Biochemist: The target is thymidylate kinase from the Patescibacteria group: MKNPYRGKFIVIEGIDGAGGETQSTLLFNFFKKEKISVERLTYPDYKEPIGRLIHEFLHKKYEFSPSTQFLLYLTDFLKDKEKIKKWLKEGKIVISDRYFTSTLAYQCLRGFSPEKALKIAKLLELPRPDLIIYLKVSPEISMKRKYKEKRNLDRNEKDKKFLGQLVKLYKETLIKNSVFGKWVIIDGEKPIPIVFEEIKKNL

The starting nanobody, numbered sequentially along its chain, is: QVQLQESGGGLVQPGGSLRLSCAASGDLSDIISVGWYRQSPGKQRELVATIFRKGFAVHVYSVKGRFTISRENAKNAWYLQMNSLKPEDTGVYYCHAERSGGGESWGQGTQVTVSS

In silico complex, binder last:
């Protein structure tokens, strides 16, 4: 039986525009308001040096091999490994807007070996989520939402074919095979409060 | 509709223990979470602990390590084990169910008094 005071690590996943930022913020604020210990992470961590380099890659300032891309994203998560472990040991809820599960989807679609990715994550003892919530949206809705939110879309956000392949990879490989943790699918095209209610139903 | 009935409250000395029970009846299919709120004298009702439909349990900072929420699916019952009780834990404890669509159900409350 698990220690009932151990924290829980929840990851919110989806293609671009799926509502991950909104839903992870709502979940964080829900626990915070109720005086429950909670922390929130966002990846890529654009405020930090590794995340800034990832941002420049996403906006085509740099081109990197699949291995370099993988290592950049992995480093972005690993910088927080001990912090996440400490928070979970302290009994905190940790909510992440994206995580290594995004790297398994995006970087492996771009040619990095999923088997190598999983072996490296295991060797480095990357913390595993207790629950991965996939917010399902179509590529069409993804692109429509991102154009409303910003003018300068990155290489992934404006490539409908890539987004379509990404949706297929999430569903048919990662979710179907329970890769890296327990997944649940939630219809991310519903109104924001309905999506949030469905998240809570799956906790 | 969901009906909730609490039991297990009482008078206890500081450092003592109590176990609250909440029995649920009616249509439980839309429950999102079941938990405990308390209302101390002169204060607003506040969350103590809740357990979500698939078993994720959370406790507020002030009771973590002392109180444990649990669930017995076979009986449609939820429990709050309260250890190391302090005078500031005194209040009326309410069982609460959050339902789909913003619905809520409350029990009538059970008094917990921690005093020498």

Structural biologist: Every structure and binding effect here is predicted by computation, not measured.

Biochemist: The first step changes the binder's CDR3: glutamate 98 to tyrosine and glycine 102 to alanine. What happens?

Structural biologist: Glu98 forms a salt bridge with the target's Lys200, while Gly102 only grazes its Glu197. The pair is computed to be strongly unfavorable, with no reliable binding pose. Losing the charge pair may be responsible, but the mutations aren't tested separately.

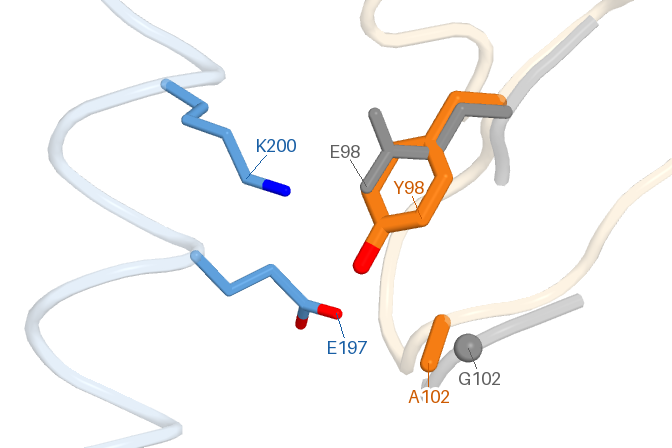
Glutamate 98 to tyrosine and glycine 102 to alanine, overlaid on the earlier pose near Glu197 and Lys200, with old side chains gray, new ones orange and target residues blue. Dashes in these pictures mark polar contacts in a single prediction; the description keeps to bonds found in a majority of the models.

Biochemist: And glutamate 98 to tyrosine with serine 100 to arginine?

Structural biologist: Ser100, also in CDR3, hydrogen-bonds to the target's Lys201, beside Glu98's salt bridge. This step too is computed to be strongly unfavorable, and its pose is uncertain. Removing an acid and adding a base probably suits those two target lysines poorly.

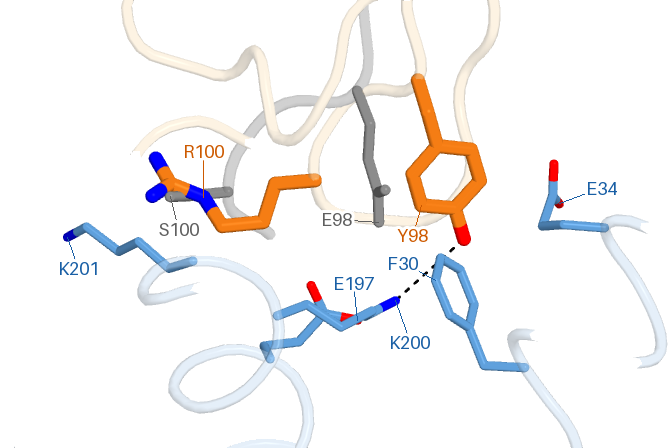
Glutamate 98 to tyrosine and serine 100 to arginine, with the target's Glu197, Lys200 and Lys201.

Biochemist: What about isoleucine 32 to glutamate and phenylalanine 56 to glutamate?

Structural biologist: In CDR1, Ile32 lies against the target's Glu197, Lys200 and Lys201. In CDR2, Phe56 rests on its Lys8, Ile10, Ile93 and Leu203. Together the mutations are computed to be highly unfavorable, leaving no dependable pose. Both put charge where hydrophobic side chains packed, which likely costs more in lost hydration than nearby lysines repay.

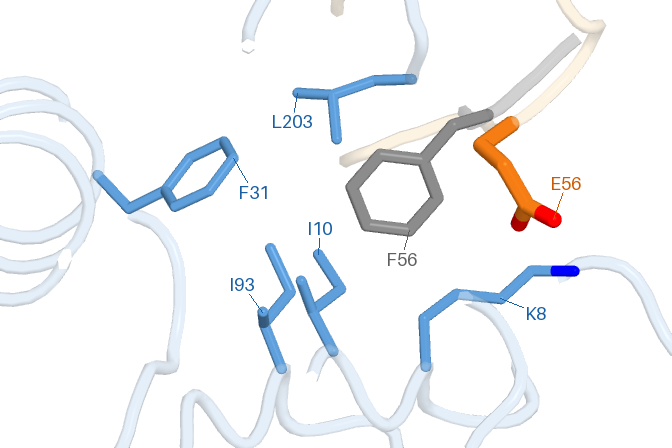
Phenylalanine 56 to glutamate, overlaid on the earlier pose near the target's Lys8, Ile10, Ile93 and Leu203.

Biochemist: How do glycine 55 to isoleucine and phenylalanine 56 to isoleucine fare?

Structural biologist: Gly55 just brushes the target's Leu203, next to the patch Phe56 covers. The effect is computed to be strongly unfavorable, and the complex can't be modelled with confidence. Isoleucine branches close to the backbone, so two in a row might distort this CDR2 turn.

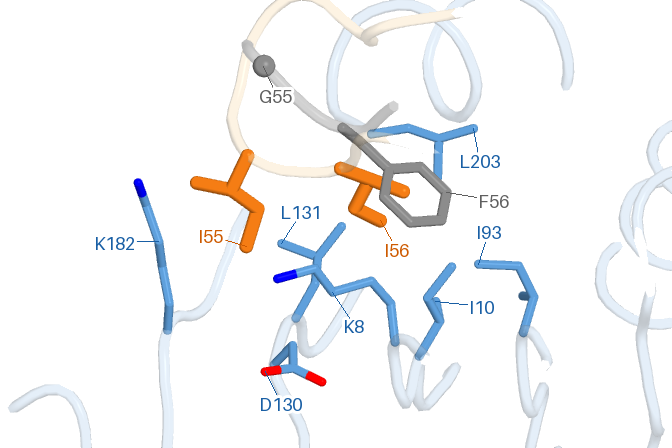
Glycine 55 to isoleucine and phenylalanine 56 to isoleucine, with the target's Lys8, Ile10, Ile93 and Leu203.

Biochemist: And phenylalanine 56 to leucine alone?

Structural biologist: That replaces the ring lying on the target's Lys8, Ile10, Ile93 and Leu203. It is computed to be favorable, and the variant becomes the parent sequence, the one later steps build on and are compared with. Leu56 packs against Lys8 and Leu203, and the binder's backbone at both 55 and 56 gains hydrogen bonds to Leu203's backbone. The binder's Lys54 loses its hydrogen bond to the target's Asn202 but now leans on Leu203. A smaller hydrophobic side chain seems to let the loop settle closer.

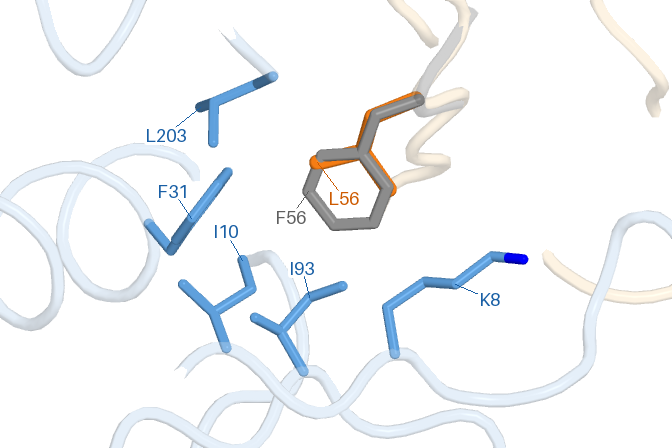
Phenylalanine 56 to leucine, with the target's Lys8, Ile10, Phe31, Ile93 and Leu203.

Biochemist: What comes of serine 100 to arginine with glycine 101 to arginine?

Structural biologist: Ser100 bonds to the target's Lys201, and Gly101's backbone to its Glu197. The combination is computed to be unfavorable. Arg101 keeps the backbone bond, and Arg100 packs against Glu197 and forms a salt bridge with the target's Glu198. But it also brings positive charge near Lys201, and that repulsion may outweigh the gain.

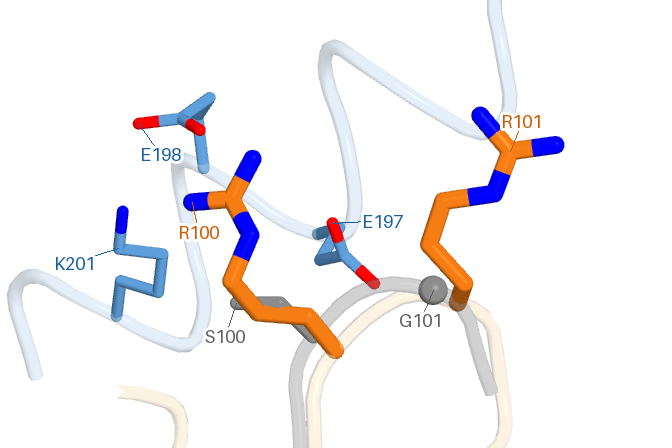
Serine 100 to arginine and glycine 101 to arginine, with the target's Glu197, Glu198 and Lys201.

Biochemist: In CDR2, what about arginine 53 to leucine and valine 58 to asparagine?

Structural biologist: Arg53 makes only glancing contact with the target's Lys201 and Leu203, whereas Val58 sits on its Ile36 and Ile93. This pair is computed to be very unfavorable, with no trustworthy pose. I suspect the polar amide against two isoleucines, though Leu53 could contribute.

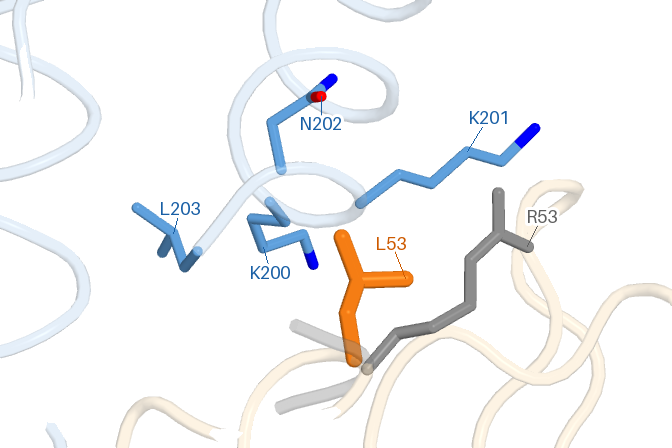
Arginine 53 to leucine, overlaid on the earlier pose near the target's Lys201 and Leu203.

Biochemist: Next come serine 100 to lysine and glycine 102 to isoleucine.

Structural biologist: Ser100 has its hydrogen bond to the target's Lys201, and Gly102 skims Glu197. The result is computed to be unfavorable. Like arginine, Lys100 pairs with the target's Glu198 but sits near Lys201. Ile102 finds no stable contact, and the binder's Ile32 and Gly101 both lose hold of Glu197. Repulsion, added bulk or both may displace the loop.

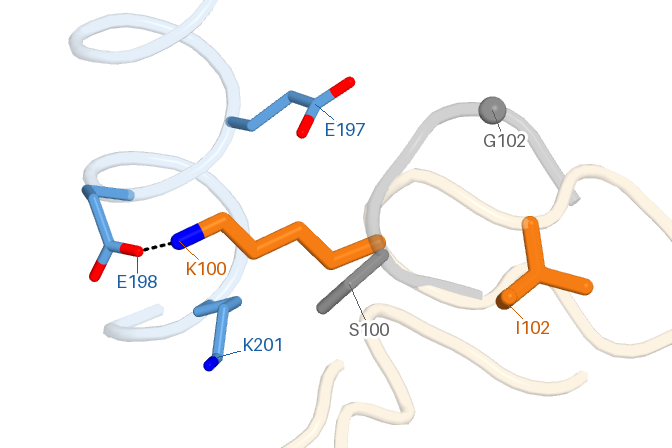
Serine 100 to lysine and glycine 102 to isoleucine, with the target's Glu197, Glu198 and Lys201.

Biochemist: What do phenylalanine 52 to tryptophan and alanine 57 to serine do?

Structural biologist: Phe52 in CDR2 nestles among the target's Phe30, Phe31, Lys200 and Leu203, while Ala57 hardly reaches its Pro4. The step is computed to be strongly unfavorable. Trp52 trades Lys200 for the target's Ile36, and Ser57 stays peripheral. The binder also loses Ile32's packing on Glu197 and the hydrogen bonds from Gly55 to Leu203 and from Lys64 to the target's Gly91. Perhaps the larger ring wedges the surfaces apart.

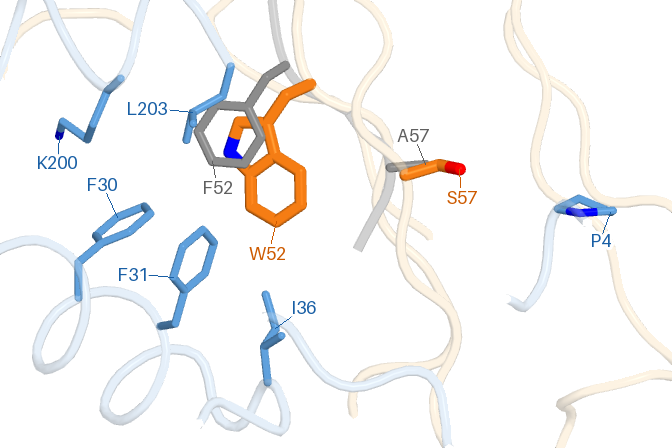
Phenylalanine 52 to tryptophan and alanine 57 to serine, with the target's Pro4, Phe30, Phe31, Ile36 and Leu203.

Biochemist: And isoleucine 32 to histidine with arginine 53 to valine?

Structural biologist: Ile32 packs along the target's Glu197, Lys200 and Lys201, and Arg53 is at the fringe, by Lys201 and Leu203. These mutations are computed to be highly unfavorable, and no convincing pose emerges. Histidine may fit the carbon stems of those charged residues less well than isoleucine, but valine's share is unknown.

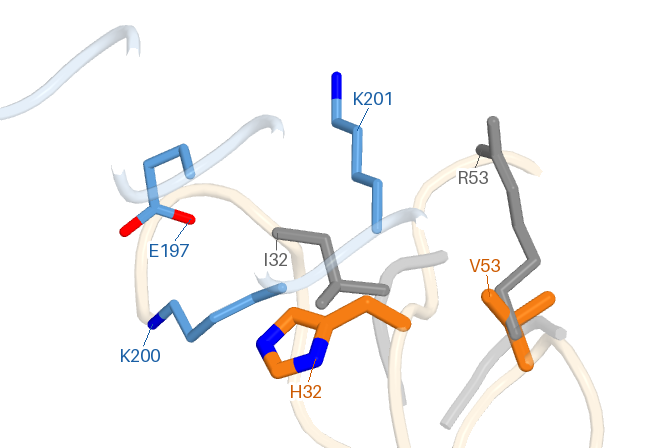
Isoleucine 32 to histidine and arginine 53 to valine, with the target's Glu197, Lys200 and Lys201.

Biochemist: What about arginine 53 to glutamine by itself?

Structural biologist: Arg53 has only that light contact with the target's Lys201 and Leu203. The mutation is computed to be about neutral, so the parent sequence stays. Gln53 grazes the same residues, suggesting that the positive charge adds little.

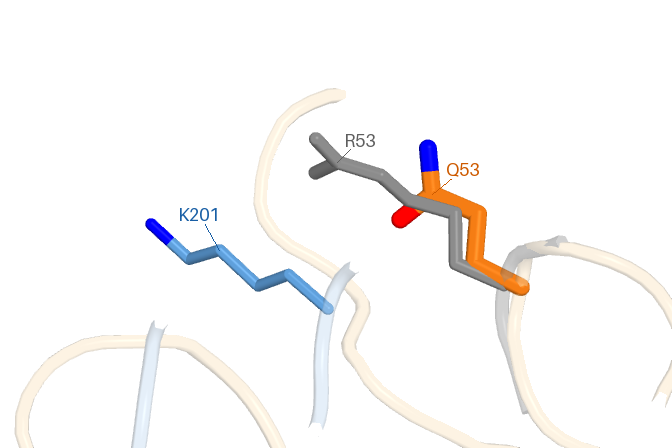
Arginine 53 to glutamine, with the target's Lys201.

Biochemist: And phenylalanine 52 to valine?

Structural biologist: That removes the ring between the target's Phe30, Phe31, Lys200 and Leu203. On its own it is computed to be strongly unfavorable, without a reliable pose. Valine is hydrophobic but probably too short to fill the space, and it offers no aromatic contact.

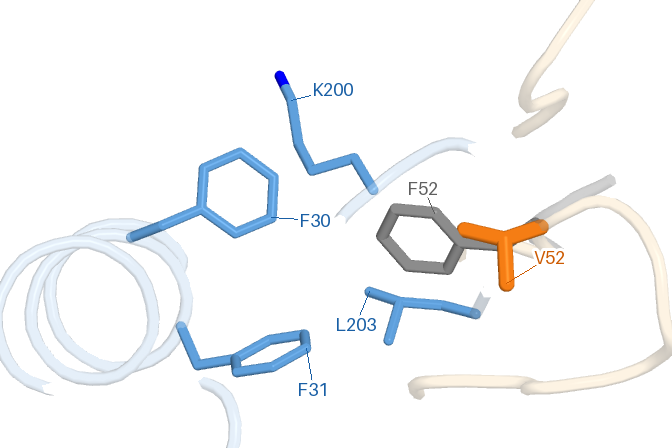
Phenylalanine 52 to valine, overlaid on the earlier pose near the target's Phe30, Phe31, Lys200 and Leu203.

Biochemist: How about isoleucine 31 to leucine and lysine 54 to glycine?

Structural biologist: Ile31 in CDR1 has no lasting target contact. Lys54 lies against the target's Asn202 and Leu203, bonding backbone to backbone with the latter. The pair is computed to be favorable and gives the new parent sequence. Leu31 lightly touches the target's Lys201, while Gly54 bonds to the backbones of both Lys201 and Leu203. Glycine's flexibility may help the turn wrap around the end of the target chain, though Leu31 might also matter.

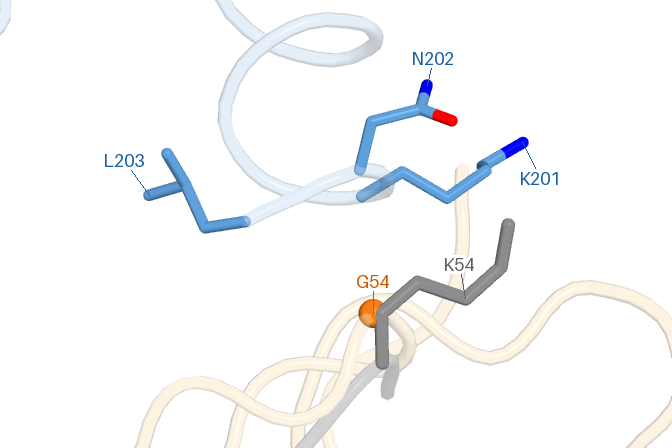
Lysine 54 to glycine, with the target's Lys201, Asn202 and Leu203.

Biochemist: What follows from aspartate 30 to lysine and leucine 31 to arginine?

Structural biologist: Both CDR1 residues sit just within reach of the target's Lys201. Their replacement is computed to be unfavorable. Neither new side chain holds a target contact, plausibly because Lys201 repels the added positive charge.

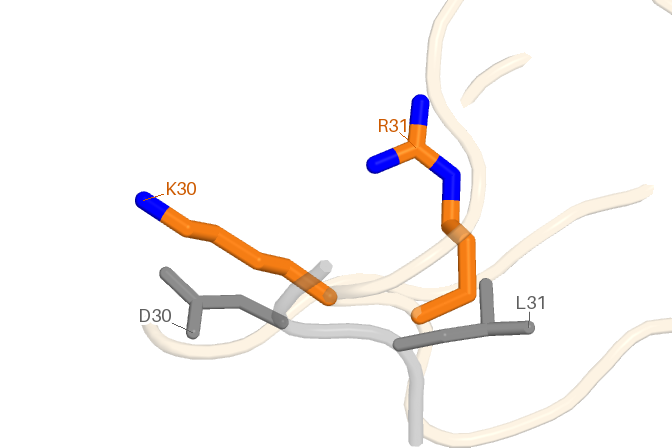
Aspartate 30 to lysine and leucine 31 to arginine, with no target residue close enough to draw.

Biochemist: And phenylalanine 52 to asparagine with serine 100 to isoleucine?

Structural biologist: Phe52 fills the hollow by the target's Phe30, Phe31, Lys200 and Leu203, and Ser100 bonds to its Lys201. The outcome is computed to be very unfavorable, with the pose left uncertain. Given the valine result, losing the ring could be enough to explain it, so we learn little about Ile100.

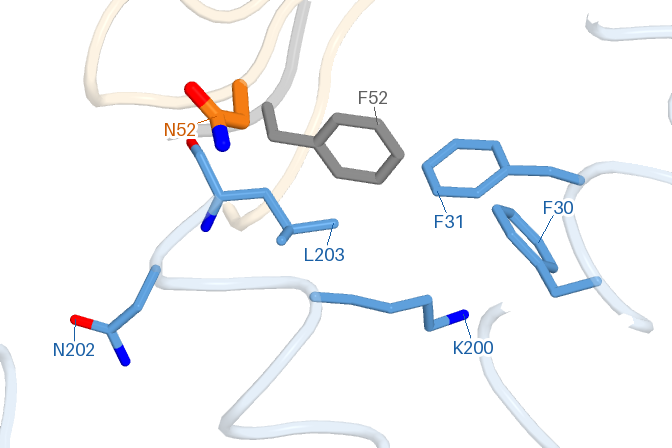
Phenylalanine 52 to asparagine, overlaid on the earlier pose near the target's Phe30, Phe31, Lys200 and Leu203.

Biochemist: What does valine 58 to glutamine do?

Structural biologist: In this parent sequence, Val58 contacts the target's Phe31, Ile36 and Ile93. The mutation is computed to be unfavorable. Gln58 keeps both isoleucines but loses Phe31, and the binder's Lys64 loses a hydrogen bond to the backbone of the target's Glu90. As suspected for asparagine, an amide seems a poor match for this hydrophobic patch.

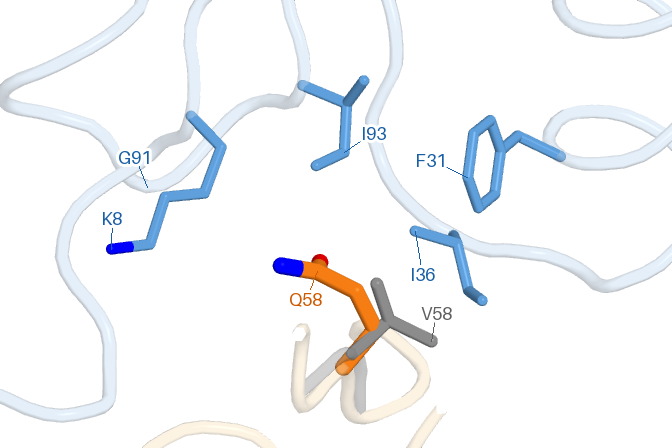
Valine 58 to glutamine, with the target's Phe31, Ile36 and Ile93.

Biochemist: And arginine 53 to serine with serine 100 to methionine?

Structural biologist: Arg53 now rests on the target's Lys201, to which Ser100 hydrogen-bonds. Together they are computed to be favorable, and both are kept. Ser53 still contacts Lys201, Met100 lies across the target's Glu197, Glu198 and Lys201, and the binder's Gly102 gains a backbone hydrogen bond to Glu197. Methionine probably offers the reach of lysine or arginine without the repulsion, though removing Arg53 may help too.

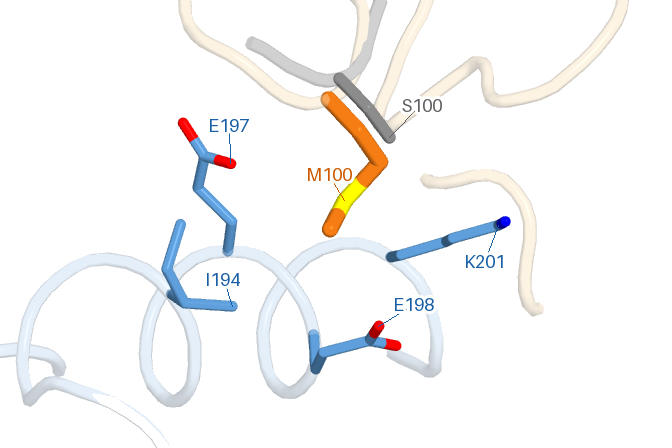
Serine 100 to methionine, with the target's Ile194, Glu197, Glu198 and Lys201.

Biochemist: Which design comes out best overall?

Structural biologist: That one, carrying Leu31, Ser53, Gly54, Leu56 and Met100. It is computed to be far more favorable than the start, with a confidently modelled interface. Its sequence is: QVQLQESGGGLVQPGGSLRLSCAASGDLSDLISVGWYRQSPGKQRELVATIFSGGLAVHVYSVKGRFTISRENAKNAWYLQMNSLKPEDTGVYYCHAERMGGGESWGQGTQVTVSS

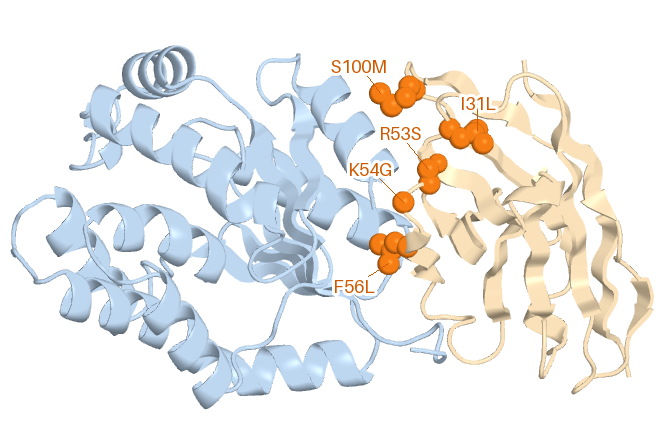
The final complex, with the target pale blue, the binder pale orange and side chains that differ from the start as orange spheres.

Biochemist: So what does this target want from a binder?

Structural biologist: The predictions favor a hydrophobic CDR2: phenylalanine at 52 against the target's Phe30 and Phe31, leucine at 56 by Lys8 and Leu203, and valine at 58 on Ile36 and Ile93. Glycines at 54 and 55 bond to the target's backbone at Lys201 and Leu203. Along the target's terminal helix, the favored binder has Ile32 and Met100 for packing, Asp30 and Glu98 paired with Lys201 and Lys200, and glycines at 101 and 102 bonding to Glu197. Its framework adds contacts that were never varied, including Tyr61 with the target's Lys35 and Thr68 with its Tyr5.

The predictions disfavor shrinking the ring at 52 or putting an amide at 58. Less certainly, since these mutations come in pairs, they argue against enlarging 52, replacing Glu98, making 32 or 56 polar, and adding positive charge near the target's Lys201.